Client: The target is a CarD family transcriptional regulator from Anaerovibrio.

Target sequence: MLQIGDKVVYPMHGAGEIAGIEEYDVMGQGKMKSYYVMRLPIGDVKIMLPTDNIEGIGLRQISPPEKLKEIEEVLQGPPVKTAGSWNKRFHANLARLKTGDILEVAAVARNLALQGREKKISSGEQRLLDTAKQILLSEMVYVLDGTIESAEKWLEKMLER

Starting minibinder: RRPRRWYPFRLPAAALDMSLLDLLRIIKRRVRAGVAPDDGPEDGPVIVELSDDTLAALLRSRQ

Here is the predicted structure of the unmutated complex.
Amino acid sequence: MLQIGDKVVYPMHGAGEIAGIEEYDVMGQGKMKSYYVMRLPIGDVKIMLPTDNIEGIGLRQISPPEKLKEIEEVLQGPPVKTAGSWNKRFHANLARLKTGDILEVAAVARNLALQGREKKISSGEQRLLDTAKQILLSEMVYVLDGTIESAEKWLEKMLER
Amino acid sequence: RRPRRWYPFRLPAAALDMSLLDLLRIIKRRVRAGVAPDDGPEDGPVIVELSDDTLAALLRSRQ
């Protein structure tokens, strides 16, 4: 069970803070369901997560400060070229993001960002890059104890070549 | 200081597996098509709330 103030990561959505538990009559049938209220560090966005399905979602706690060095080593490492057709590469990248593993997310962000510096990437690849960056940056707000702006500057520094 | 206004958007269960950016894109398309904030799929267990300022910024964006 999550507590108010817990900083959690939701695969594909990114990191947020549990602000409370609320009940909603979602179906209009007078049956109240409980939701965790997760506030995101980006804008004024709240995601309501059903409490009865929380274990199936795959939430994790944010990375501890000790993980930062590993994240930086991934971002500063050489990009890895993915073999195969465009479609195979796209789905492989998407699968990596869906793991919720910050090192996998960082690797996808690294590969696509650096690829985009050399040649224009497809719109699908741009959406994956934007997603990977949003997921990564949302968690780094908490890991770096900063703002989304400071996390963005940190990422730019990590990807300097 | 005015109270922050929040708009709930009901999304299907598939939204649990989508990225935040994809969810925002869906919300933007529905609002531009004239769908009311509370007017979503009957069995939409996922709720995303946006403040009025964030919704306005979303509608101004090119994405």

Consultant: Every structure and effect I describe comes from a computed model of the complex, not from measurement.

Client: What happens with D43A, G44V and L50F in the binder? Loop residues D43 and G44 graze target M27 and V26 respectively, while L50, in the second strand, rests against target V45.

Consultant: This variant is predicted to be severely damaging, and no reliable binding arrangement emerges. Phenylalanine may be too bulky beside target V45, or the loop may need glycine's flexibility. The starting design remains the template, the design each variant is built on and compared with.

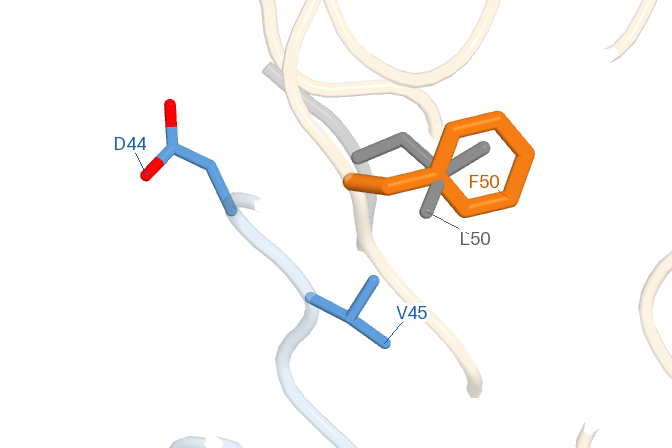
Binder change L50F near target D44 and V45, with the old side chain gray, the new one orange and target residues blue. The close-ups each come from a single predicted structure, whose polar contacts are dashed; the text counts only contacts that most of the models share.

Client: What about L50W, at that same contact with target V45, plus E42F, where the loop glutamate only brushes target M27?

Consultant: The predicted effect is strongly negative, again without a dependable placement of the binder. Both variants put an aromatic ring at binder position 50, which suggests limited room there, although neither isolates that change.

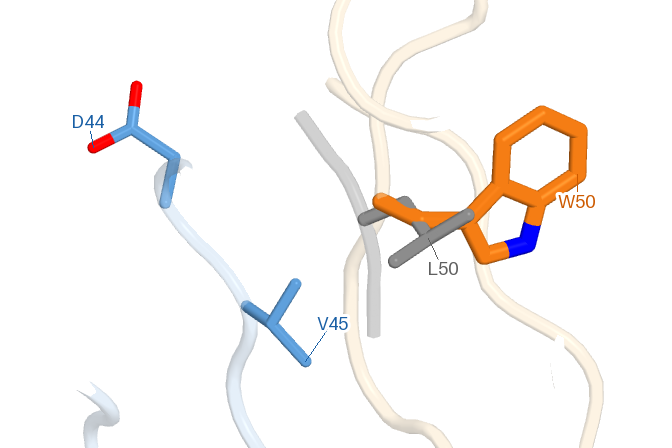
Binder change L50W beside target D44 and V45.

Client: And I47S with T54A? Binder I47, in the second strand, lies against target Y24, Y35 and M48. T54, in the third helix, touches target D44 and hydrogen-bonds to its backbone.

Consultant: These are expected to hurt badly. Serine keeps the backbone pairing with target M48 but loses both tyrosines, and alanine cannot make threonine's hydrogen bond. Losing either the hydrophobic cover or that polar anchor could be responsible.

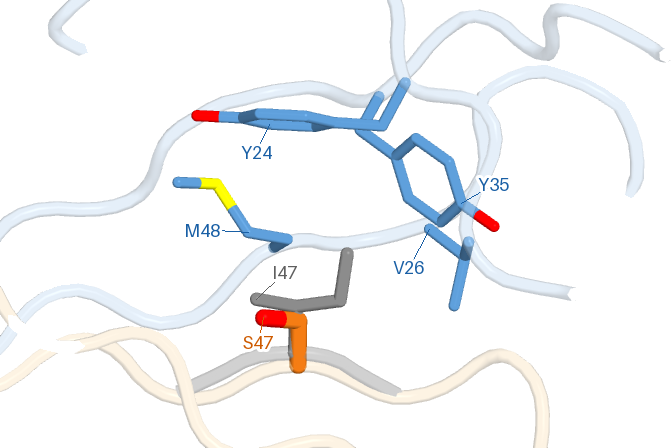
Binder change I47S among target Y24, V26, Y35 and M48.

Client: How do P8R and L16F fare? Binder P8, in the first strand, has no lasting target contact. L16, in the first helix, hydrogen-bonds through its backbone to target Y10.

Consultant: The pair is predicted to be advantageous and becomes the template. R8 lies against target Y24, while F16 keeps the backbone bond and reaches target P50. Both larger side chains plausibly cover surface that was left bare, so neither gets sole credit.

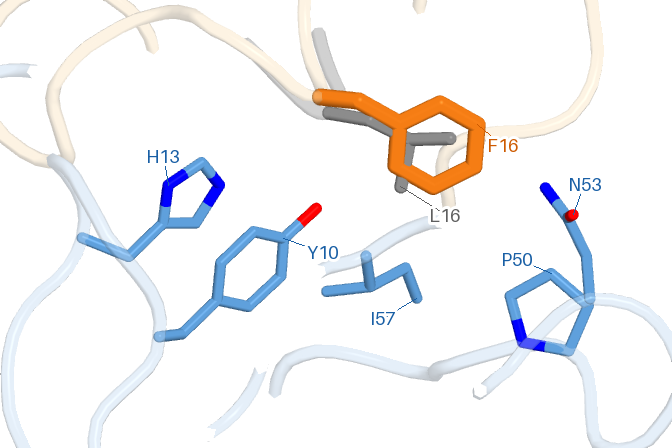
Binder change L16F with target Y10, H13, P50, N53 and I57.

Client: Take E49W and R62A. Binder E49 pairs its backbone with target K46, touches target M48 and sits near the like-charged target E22. Loop residue R62 makes no persistent contact.

Consultant: They are predicted to be tolerated, without a gain, so the template stands. W49 keeps the pairing and spreads over target Y24, K46 and M48, but binder R8 loses target Y24. One contact may simply replace another.

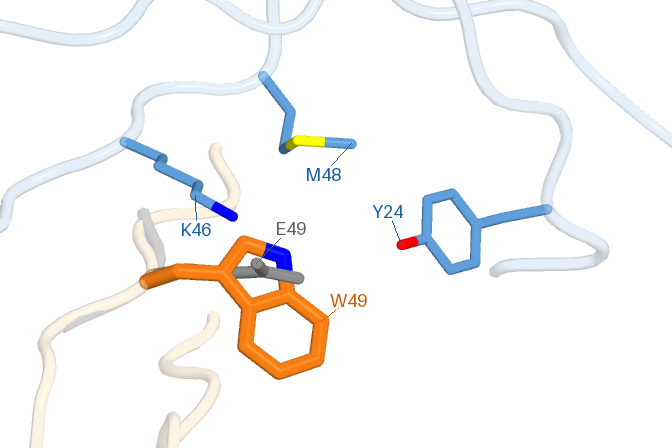
Binder change E49W beside target Y24, K46 and M48.

Client: Suppose that glutamate instead undergoes E49Q, alongside W6L. Binder W6, in the first strand, leans on target D44 and K46.

Consultant: The predicted effect is negative. L6 has no stable target contact, Q49 retains only its backbone pairing, and binder S51 loses its backbone bond to target D44. Tryptophan's broad ring may help seat this end of the strand pairing, though E49Q could contribute.

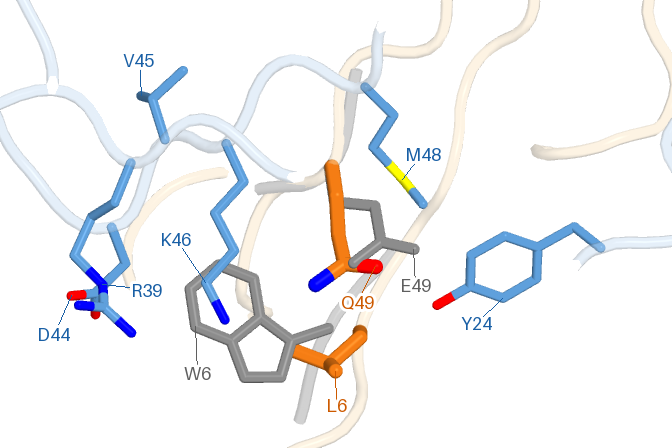
Binder changes E49Q and W6L near target D44, V45, K46 and M48.

Client: What of S19P and P45D? Binder S19, just before the second helix, touches target T131. P45, in the second strand, skims target Y35.

Consultant: The predicted effect is neutral, and neither is kept. P19 adds contact with target M12, and D45 forms a salt bridge with target K33. These apparently bring little net benefit, perhaps because burying or pairing a charge means giving up water.

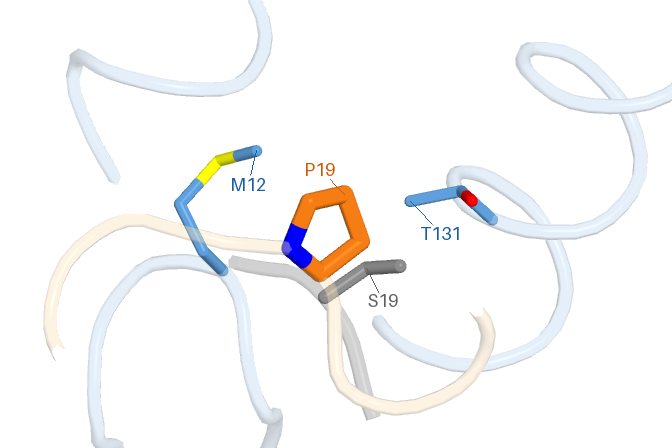
Binder change S19P with target M12 and T131.

Client: Next, D17A and L21M. Binder D17, in the first helix, grazes target M12. L21, in the second, sits against target D130 and Q134.

Consultant: This combination is expected to hurt. A17 still grazes target M12, while M21 keeps target D130 but loses Q134. Flexible methionine may fit this helical surface less snugly, or the aspartate may support the binder's own fold.

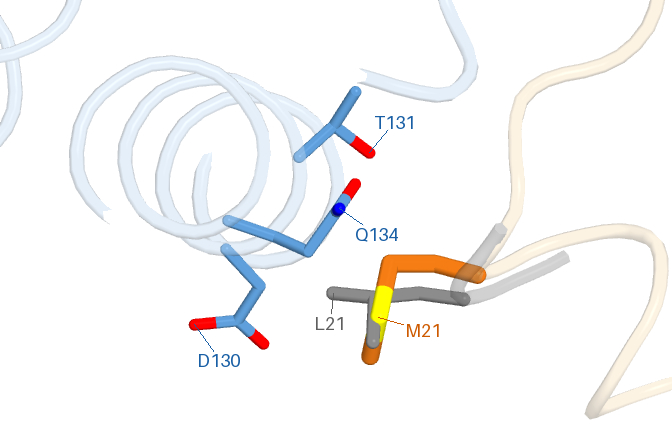
Binder change L21M facing target D130, T131 and Q134.

Client: Would R8K and I47T matter? In the template, binder R8 touches target Y24, and I47 covers target Y35 and M48.

Consultant: They are predicted to be damaging. K8 still reaches target Y24, but T47, while holding M48, lets go of Y35. As with serine, a smaller polar side chain seems a poor match for this hydrophobic patch, although lysine may share the blame.

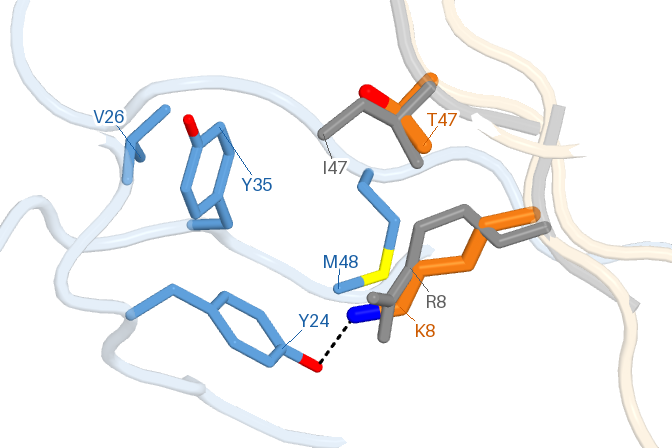
Binder changes I47T and R8K near target Y24, V26, Y35 and M48.

Client: How about L21F with P45S? The binder's leucine contacts target D130 and Q134, and its proline only skims target Y35.

Consultant: Both together are predicted to be tolerated, leaving the template as it is. F21 holds both partners and adds target T131, while S45 brushes target M48 and P50. Binder position 21 appears to have room for a ring, though lost contacts at binder E49 and T54 may offset any gain.

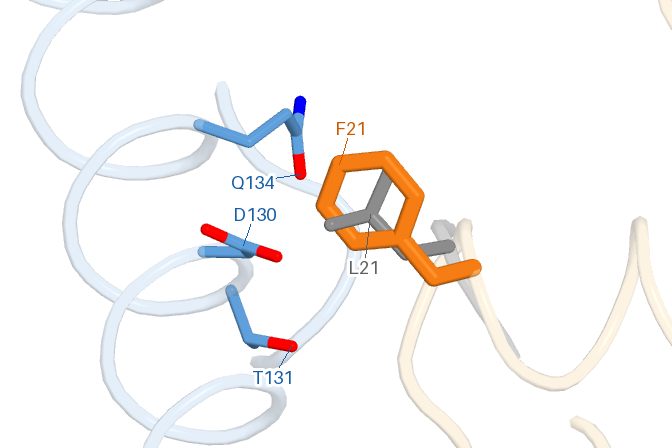
Binder change L21F facing target D130, T131 and Q134.

Client: Consider F16A, I47E and T54A. Binder F16 contacts target Y10 and P50, I47 covers target Y35 and M48, and T54 bonds to the backbone of target D44.

Consultant: The predicted effect is negative. A16 only grazes target Y10 and H13, and A54 loses the hydrogen bond. E47 keeps both partners and even hydrogen-bonds to target Y35, so the cost may lie in the two truncations or in placing a charge on a hydrophobic patch.

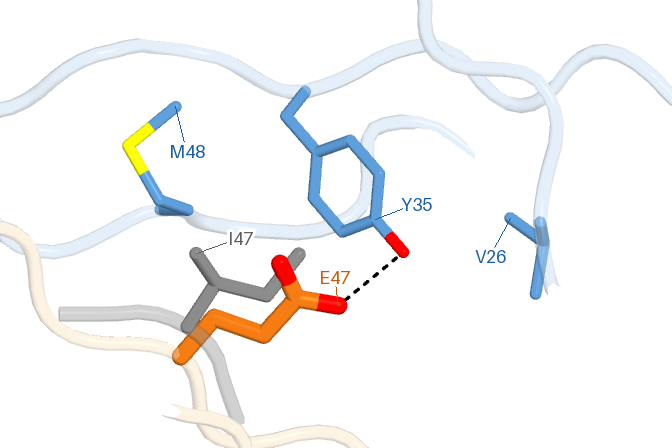
Binder change I47E among target V26, Y35 and M48.

Client: What do E42G and P45Q do? Binder E42 has no regular target contact in this template, and P45 still just skims target Y35.

Consultant: They are expected to help, and this is the new template. Q45 hydrogen-bonds to target N53, G42 brushes target M27, and binder R8 and F16 gain target M48 and I57 respectively. Glutamine's reach or a more flexible loop could let the binder settle better.

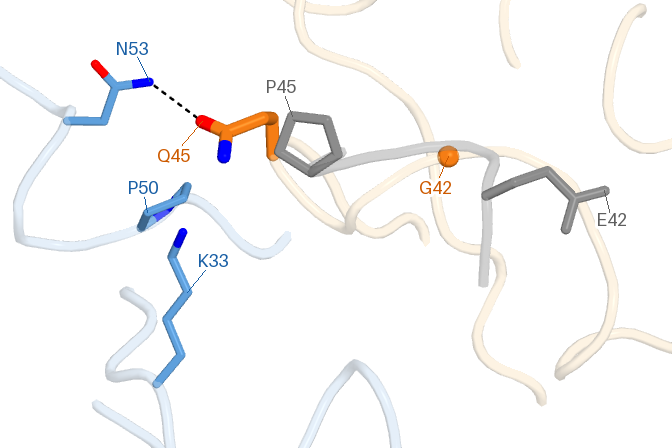
Binder changes P45Q and E42G with target K33, P50 and N53.

Client: Now M18R, E49D and L50A. Binder loop residue M18 bonds through its backbone to target H13. E49 now makes a salt bridge with target K46, and L50 rests on target V45.

Consultant: The trio is predicted to be damaging. R18 preserves its backbone bond, but D49 loses the salt bridge and A50 loses target V45. Shortening neighboring strand residues probably loosens the fit. Taken with the aromatic variants, this suggests leucine is about the size binder position 50 needs.

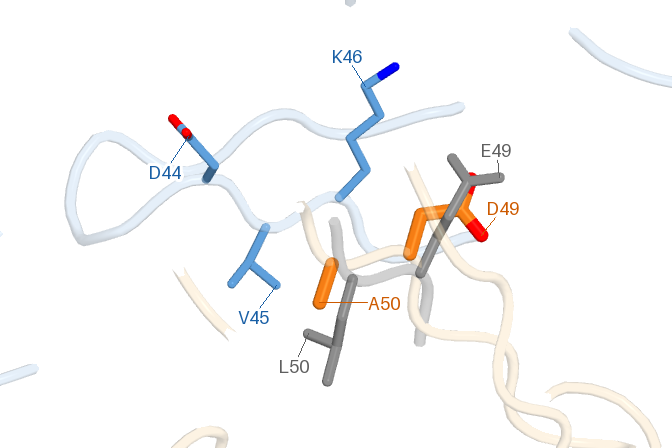
Binder changes E49D and L50A along target D44, V45 and K46.

Client: And R10L with Q45Y? Binder R10, in the first strand, lies across target V26 and M27, while Q45 bonds to target N53.

Consultant: Expect these to hurt considerably. L10 keeps only target V26, and Y45 gives up the hydrogen bond for glancing contacts. Binder R8 also loses target M48 and the salt bridge it makes with target E22 in the template. Since binder position 45 accepts other residues without the N53 bond, tyrosine's bulk or arginine's lost reach seems a likelier cause.

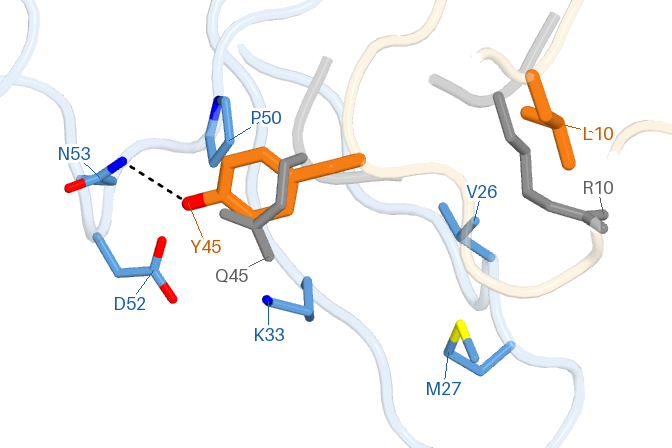
Binder changes Q45Y and R10L with target V26, M27, K33, P50 and N53.

Client: What if R10Q accompanies E49Y? The binder's arginine spans target V26 and M27, and its glutamate pairs with target K46.

Consultant: The predicted effect is negative. Q10 hardly reaches target V26, Y49 trades the salt bridge for contact with target M48, and binder R8 again loses target E22 and M48. Because tryptophan is tolerated at binder position 49 in an earlier template, I suspect the missing arginine more than the ring.

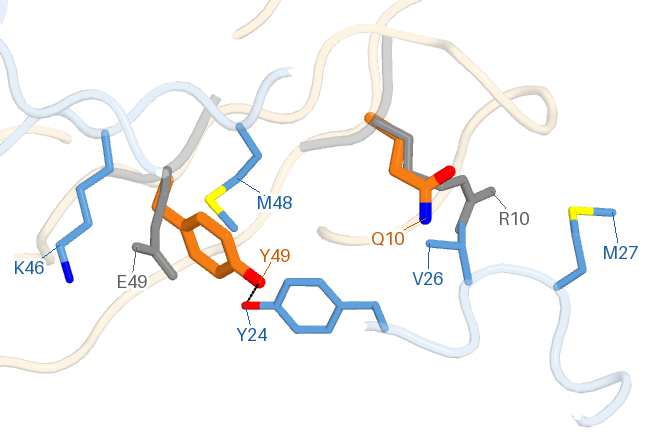
Binder changes E49Y and R10Q near target Y24, V26, M27, K46 and M48.

Client: How does R8W behave with E49D? Binder R8 bridges to target E22 and covers Y24 and M48, while E49 bridges to target K46.

Consultant: This variant is predicted to be highly damaging. W8 still covers target Y24 and M48 but cannot make the salt bridge, and binder R10 loses target V26. D49 keeps its bridge this time, which points toward the loss of arginine's charge without proving it.

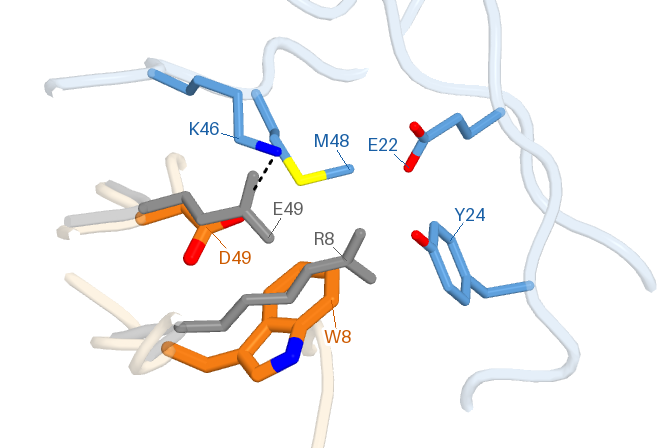
Binder changes E49D and R8W with target E22, Y24, K46 and M48.

Client: What about L11F, I26E and G40Q? They sit in the binder's first strand, second helix and a loop respectively, and none has a lasting target contact.

Consultant: The set is expected to help and becomes the template. The new residues stay clear of the target too, so their contacts do not explain the result. Elsewhere, binder F16 settles against target Y10 and binder V48 against target I47, possibly through an adjustment of the fold.

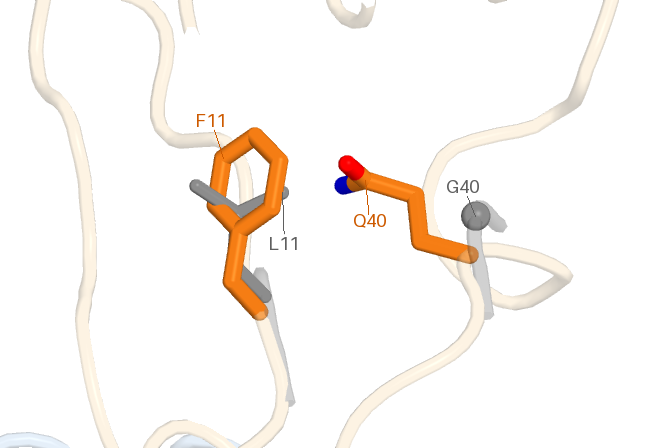
Binder changes L11F and G40Q, with no target residue near enough to be drawn.

Client: Which design comes out best overall?

Consultant: That latest template, which carries P8R, L11F, L16F, I26E, G40Q, E42G and P45Q. It is predicted to be far better than the start, with a confidently modelled interface.

Final sequence: RRPRRWYRFRFPAAAFDMSLLDLLREIKRRVRAGVAPDDQPGDGQVIVELSDDTLAALLRSRQ

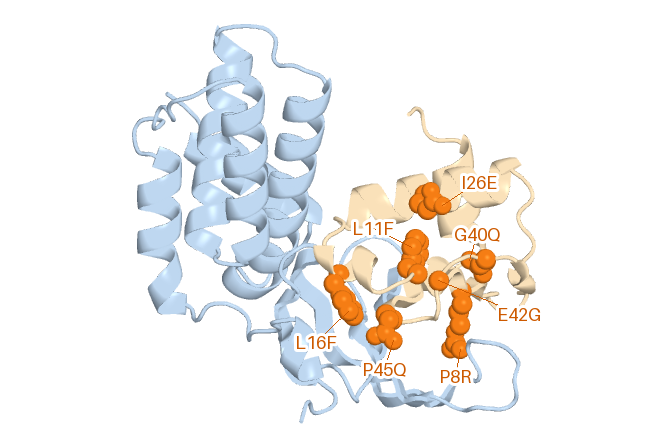
The final complex, with the target pale blue, the binder pale orange and side chains that differ from the start as orange spheres.

Client: So what does this target want from a binder?

Consultant: The predictions favor a strand whose backbone pairs with target D44, K46 and M48. Along it, they favor hydrophobic I47 against target Y24, V26, Y35 and M48, and medium-sized L50 on target V45. Binder E49 complements target K46, though that position seems more adaptable. The hydroxyl-bearing binder S51 and T54 hydrogen-bond to target D44.

On the binder's other strand, they favor broad W6 over target D44 and K46, long, positive R8 reaching target E22, and R10 across target V26 and M27. Aromatic binder F16 covers target Y10 and I57, while hydrophobic L20 meets target L40, I42 and Q134, and L21 meets target D130.

They disfavor small or polar residues at binder position 47, rings or alanine at 50, shrinking W6, F16 or T54, and replacing R8 or R10. Every variant combines changes, so each of these preferences remains an inference.